Q: What chemical problem does this site pose for a binder?

A: On the SEA domain of human transmembrane protease serine 11A, a helix mixing acidic and hydrophobic residues lies beside a loop carrying arginine. A binder must cover nonpolar surface while accommodating both kinds of charge. All structures and binding outcomes here are computed, not measured.

Q: The target sequence is: KKEYYHGSFKILDPQINNNFGQSNTYQLKDLRETTENLVDEIFIDSAWKKNYIKNQVVRLTPEEDGVKVDVIMVFQFPSTEQRAVREKKIQSILNQKIRNLRALPINASSVQVNAMSS

The starting nanobody is: QVQLVESGGGLVQAGGSLRLSCAASGFTVSNDGMAWFRRAPGKEREFVAAIFSPFGITYYTDSVKGRFTISRDHAKNTVSLQMNSLRPEDTAVYYCARIGLTATTDGEENVAYWGQGTRVTVSA

Predicted starting complex, target first:
């Protein structure tokens, strides 16, 4: 059965201040694709690789010092009985894997994961 | 297929400059992490520089800071290493590498794909 989880976290953007240097300009499309690839790598390299299906970044919200990401992650499990346990495990995997990333400076304390619908 | 092809190596005198290029195919450098490593004669391969998209965040080993500049070109799908103020100690085979997005260190354990390398020789 497919289970859908909403995740959110904040990417810290070192160029979000009023200095719009040309060498550090990015497009939100490229950030969305990189973020989706990162989330794929996280779960494909986890104990749940067989259960992981895909993710989709559904919203990028520019904020004062970064970009808030909203992502939907899709997994497949035999039943929904342990959804609350899976929610906590998904959050734990994200927290562990995003610490000190070189590619994307993510605020690890900003990670929130909630199972969707019930 | 992912392929990384380095070019631009050669012989140069100390104090000189050289620009290495790495052409990528099978993936887009603007959505990934790219790095240069080098192997000096008789030594293990070591990290030199990395650049991560989309923010263009760069990292350098201490011995090359201020002398080497890593950059990327989205239109050509290439990564380059500008090497200035070259020293005999910079003599090595330089390898282009693709790094996974979950990388937290400079080690080879984060490399997904290697190029074949290009030789740089810096004479005194």
């Amino acid at each position: 059965k497919k289970e859908y989880y909403h995740g959110s976290f904040k990417i810290l953007d070192p160029q979000i201040n009023n200095n719009f240097g040309q060498s550090n300009t990015y497009q939100l499309k490229d950030l969305r694709e990189t973020t989706e690839n990162l989330v794929d790598e996280i779960f494909i390299d986890s104990a749940w690789k067989k259960n992981y299906i895909k993710n989709q970044v559904v919203r990028l919200t520019p904020e004062e010092d970064g970009v808030k990401v909203d992502v939907i992650m899709v997994f497949q499990f035999p039943s929904t009985e342990q959804r609350a346990v899976r929610e906590k495990k998904i959050q734990s995997i994200l927290n562990q894997k995003i610490r000190n990333l070189r590619a994307l400076p993510i605020n690890a304390s900003s990670v929130q994961v909630n199972a969707m619908s019930s | 297929q992912v392929q990384l092809v380095e070019s631009g190596g050669g012989l140069v005198q100390a104090g000189g400059s050289l620009r290495l290029s790495c052409a990528a195919s099978g993936f887009t450098v603007s959505n990934d992490g790219m790095a240069w490593f080098r192997r000096a004669p008789g030594k293990e391969r070591e990290f030199v520089a990395a650049i991560f998209s989309p923010f263009g965040i760069t990292y350098y080993t201490d011995s090359v800071k201020g002398r080497f500049t890593i950059s990327r070109d989205h239109a050509k799908n290439t990564v380059s290493l500008q090497m200035n103020s070259l020293r005999p100690e910079d003599t090595a085979v330089y390898y282009c590498a693709r790094i996974g997005l979950t990388a937290t260190t400079d080690g080879e354990e984060n490399v997904a794909y290697w190029g074949q390398g290009t030789r740089v020789t810096v004479s005194a």

Numbering is sequential along each chain, and substitutions are always the binder's. Pro54→Phe with Thr104→Trp: good idea or bad idea for binding?

A: Bad idea; predicted binding drops sharply. Pro54 in CDR2 rests against target Asp30, Leu31 and Thr34, while Thr104 in CDR3 meets the target loop. The mutant has no reliable pose, perhaps because one or both aromatic rings cannot fit.

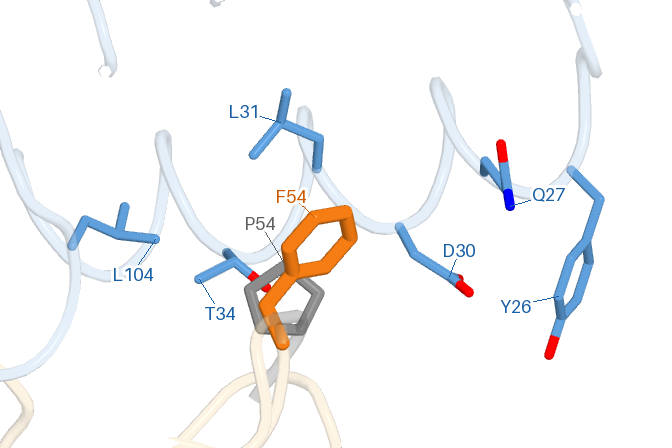
Pro54→Phe, with the old side chain gray, the new one orange, and target residues including Asp30, Leu31 and Thr34 blue. Throughout, dashed lines are the polar contacts of just the one model drawn; only those that persist from model to model count as bonds in the text.

Q: How would you characterise Pro54→His with Thr102→Tyr?

A: Strongly unfavourable in the prediction. Both add bulk against the helix, where CDR3's Thr102 touches target Glu41. No dependable complex emerges, and their effects cannot be separated.

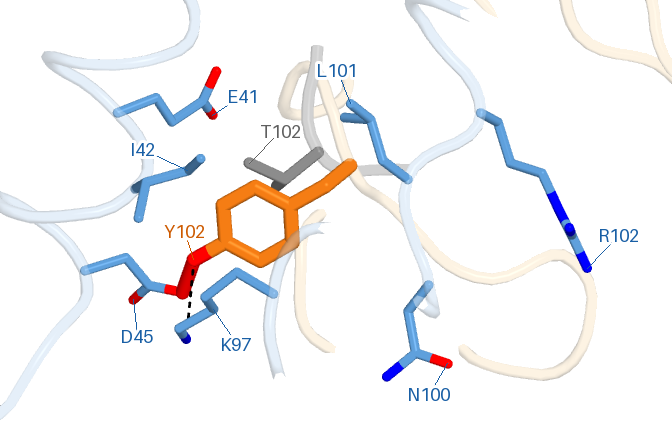
Thr102→Tyr near target Glu41, Ile42 and Asp45.

Q: Would Ser53→Asn with Phe55→Val hurt binding?

A: Yes, it's predicted to hurt. Binder position 53 only grazes the target either way. Phe55 covers target Ile11, Pro14, Leu31, Leu104 and Pro105, whereas valine reaches just Asp13, so leaving that hydrophobic patch may contribute.

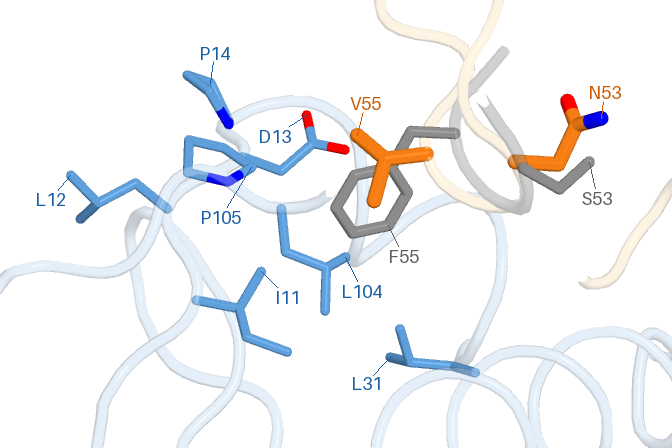
Phe55→Val and Ser53→Asn with target Asp13, Leu104 and Pro105.

Q: How would you classify Phe52→Met with Phe55→Ile?

A: Affinity-reducing, as modelled. Methionine keeps Phe52's contacts with target Arg102 and Ala103. Isoleucine, like valine, leaves the hydrophobic patch, here for target Asp13 and Tyr26. Either substitution could be responsible.

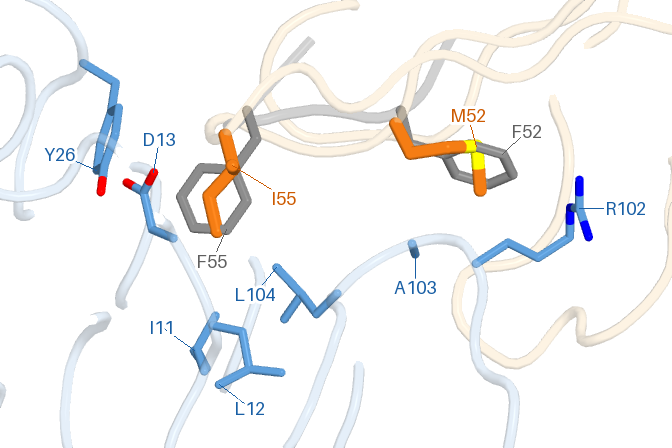
Phe55→Ile and Phe52→Met with target Asp13, Tyr26 and Arg102.

Q: Assume Thr105→Pro and Asn110→Asp are introduced in CDR3. Does binding drop?

A: Yes, it's predicted to drop. Proline sits more closely against target Arg102, and position 110 makes no lasting contact. Binder Phe55 loses target Leu31 and Leu104, but gains elsewhere leave the cause unclear.

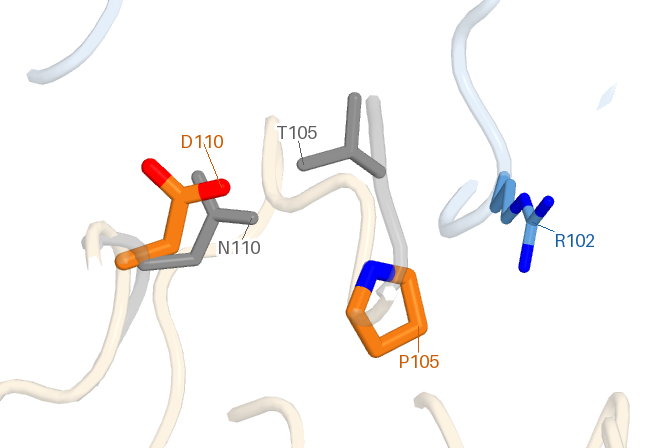
Thr105→Pro and Asn110→Asp with target Arg102, the old binder overlaid on the new pose.

Q: Is Pro54→Arg with Ala103→Tyr a good idea?

A: A bad one; computed binding falls steeply, with no trustworthy pose. Binder Ala103 normally makes a backbone-to-backbone hydrogen bond with target Arg102. Both substitutions enlarge compact residues, so crowding is plausible.

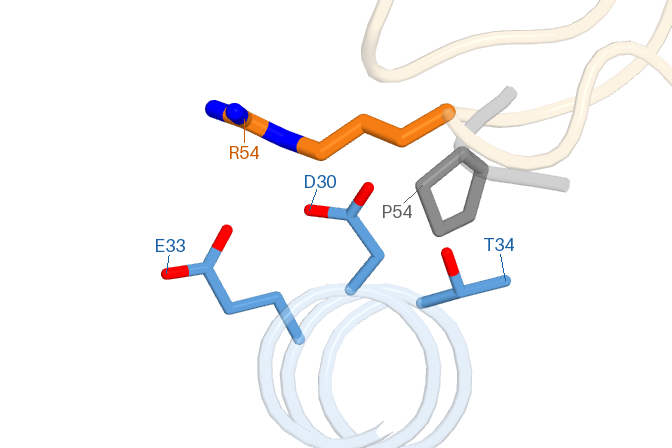
Pro54→Arg near target Asp30, Glu33 and Thr34, the old binder overlaid on the new pose.

Q: What is the effect of Asp106→Phe?

A: Favourable: predicted binding improves, and this mutant replaces the start as the working design. CDR3 trades a salt bridge to target Arg102 for packing against it, and binder Leu101 gains target Ala103. An aromatic face may suit arginine better here because it costs less to strip of water than a carboxylate.

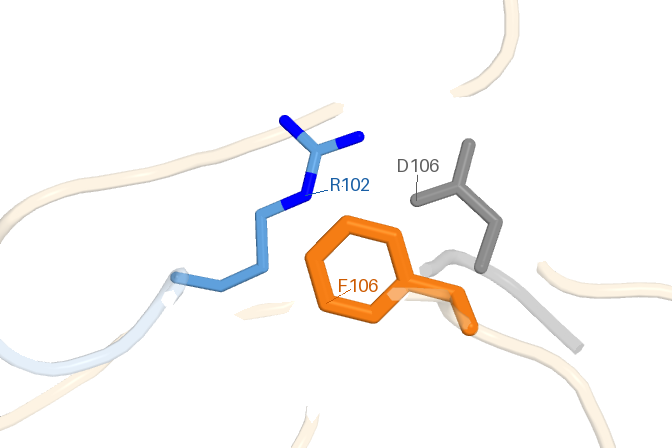
Asp106→Phe beside target Arg102.

Q: Would Phe55→Leu with Gly100→Lys hurt the working design?

A: No, it's predicted to help, and both carry forward. Leucine retains only target Leu104 among phenylalanine's partners, while the CDR3 lysine brushes target Glu41 and Asp45. Charge attraction could contribute, but these light contacts do not settle the cause.

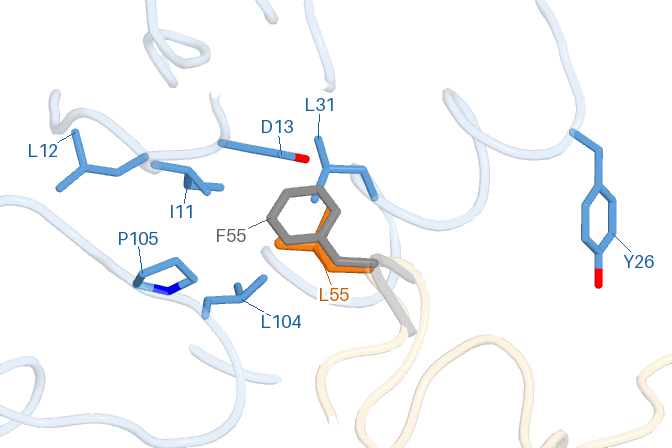
Phe55→Leu with target Ile11, Leu31, Leu104 and Pro105.

Q: Is Pro54→Val affinity-enhancing, affinity-reducing or neutral?

A: Slightly affinity-reducing, by prediction. Valine keeps target Asp30 and Leu31 and exchanges Thr34 for Gln27, while binder Leu55 loses target Leu104. Proline's rigid ring may position CDR2 a little better.

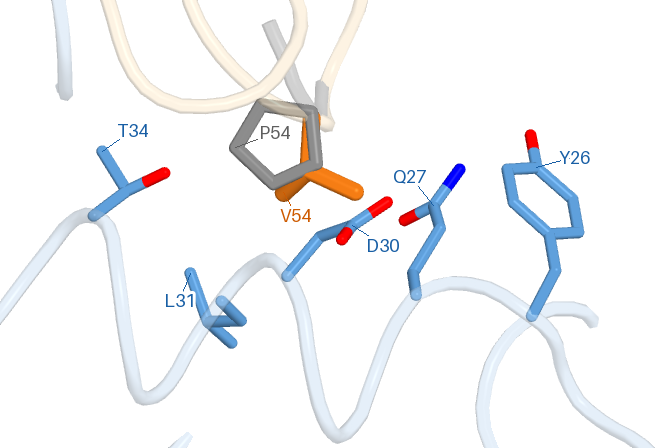
Pro54→Val near target Gln27, Asp30, Leu31 and Thr34.

Q: Suppose Lys100→Asn and Ala103→Met go in. Does binding fall?

A: Yes, a large fall is predicted. Asparagine removes a positive charge near target Glu41. Methionine merely skims the target loop, and the backbone bond from this position to target Arg102 disappears. Either loss could matter.

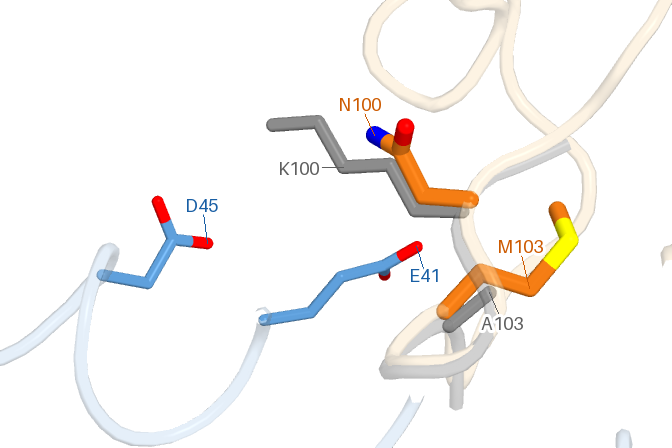
Ala103→Met and Lys100→Asn with target Glu41 and Asp45.

Q: Asn31→Ile with Asp32→Arg in CDR1: good idea or bad?

A: Good idea; predicted affinity rises, and both join the working design. Asp32 puts a negative charge near target Glu41, whereas arginine forms a salt bridge there and contacts target Asn37. Isoleucine gives up a hydrogen bond to target Glu33 but lies against it and Asp30. Relieved repulsion is a plausible, unisolated cause.

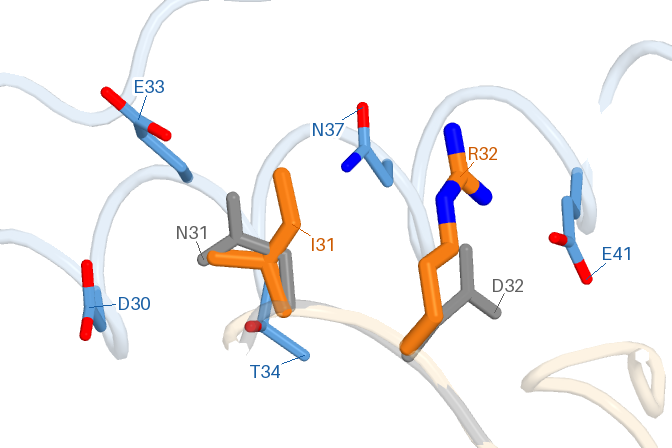
Asn31→Ile and Asp32→Arg with target Glu33, Asn37 and Glu41.

Q: Characterise Phe52→Tyr with Thr102→Leu.

A: Unfavourable: modelled binding suffers greatly. Tyrosine keeps the same partners, and leucine adds target Asp45 and Lys97. However, binder Arg32 loses its salt bridge and binder Ala103 its backbone bond, suggesting that added bulk shifts the interface.

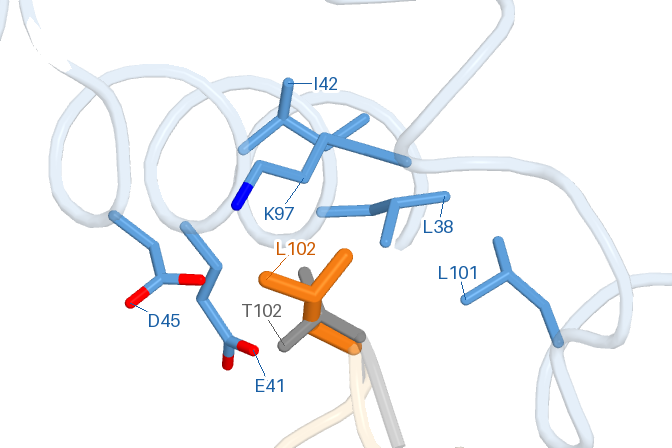
Thr102→Leu near target Glu41, Ile42, Asp45 and Lys97.

Q: Would Ile31→Lys weaken binding?

A: No, the prediction shows no real effect, so isoleucine stays. Lysine forms a salt bridge with target Glu33 but approaches target Lys29; attraction and repulsion may cancel.

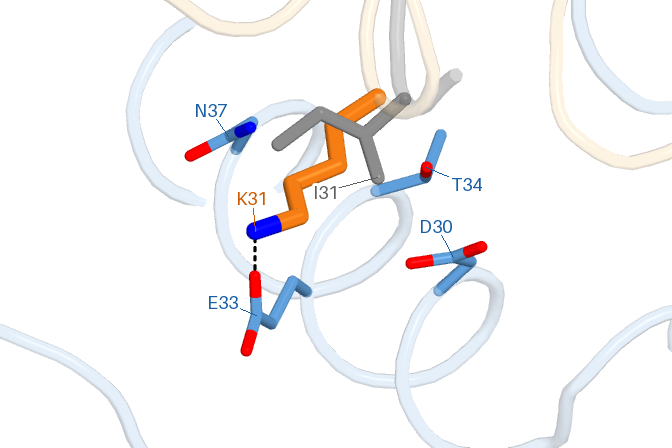
Ile31→Lys near target Asp30, Glu33 and Asn37.

Q: How does Thr102→Ile classify?

A: Neutral, as computed, so threonine stays. Isoleucine preserves the backbone bond to target Glu41 and the packing against Glu41 and Ile42, adding Asp45. That tolerance casts suspicion on Tyr52 in the earlier pair, although leucine's different shape could also be responsible.

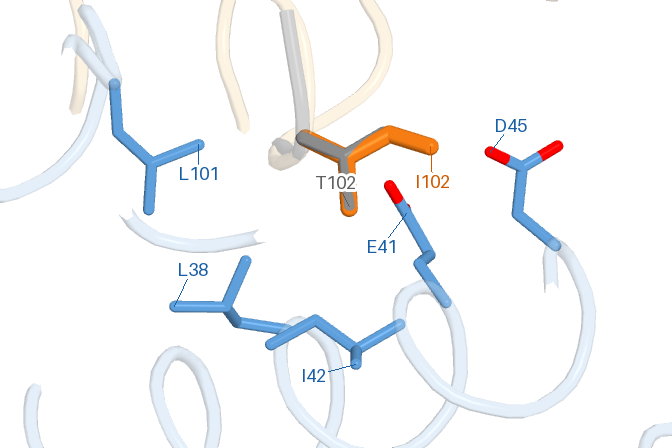
Thr102→Ile near target Glu41, Ile42 and Asp45.

Q: Assume Ile31→Thr and Arg32→Tyr are introduced. Does binding drop?

A: No, it's predicted to stay level, and neither is kept. Threonine hydrogen-bonds to target Asn37, and tyrosine rests against that residue without arginine's salt bridge. The new bonds may compensate, or simply avoiding aspartate at binder position 32 may be what counts.

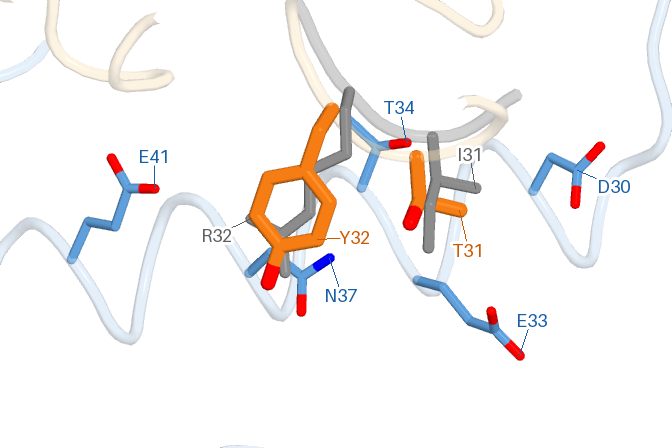
Ile31→Thr and Arg32→Tyr with target Glu33, Asn37 and Glu41.

Q: Which design comes out best overall?

A: The one carrying Asn31→Ile, Asp32→Arg, Phe55→Leu, Gly100→Lys and Asp106→Phe, predicted to bind far better than the start: QVQLVESGGGLVQAGGSLRLSCAASGFTVSIRGMAWFRRAPGKEREFVAAIFSPLGITYYTDSVKGRFTISRDHAKNTVSLQMNSLRPEDTAVYYCARIKLTATTFGEENVAYWGQGTRVTVSA

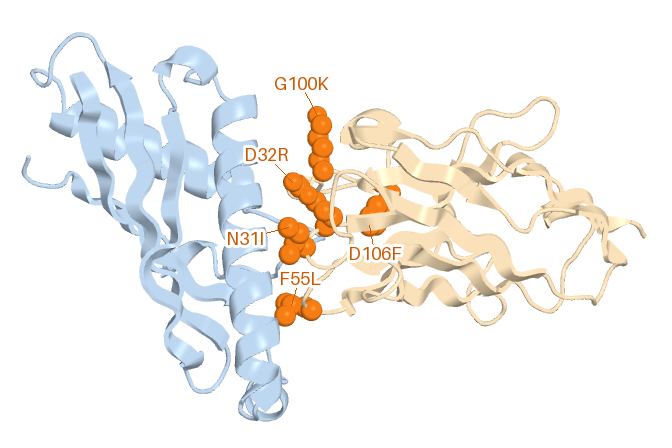
The final complex, target pale blue and binder pale orange, with side chains that differ from the start as orange spheres.

Q: What does this target want from a binder?

A: Along the helix, the predictions favour binder Pro54 and Leu101 for packing, threonine or isoleucine at 102, and no acid facing target Glu41. Binder Arg32 and Lys100 suit that acidic surface, though each arrives with another substitution, and position 31 accepts varied chemistry. Around target Arg102, they favour binder aromatics Phe52, Tyr59 and Phe106, plus backbone bonds from binder Ala103 and Thr104.

At binder position 55, leucine or phenylalanine reaches target Leu104, whereas mutants with valine or isoleucine fare worse. Above all, the predictions discourage bulk at binder positions 54 and 103: every pair placing a large side chain there is computed to bind far worse.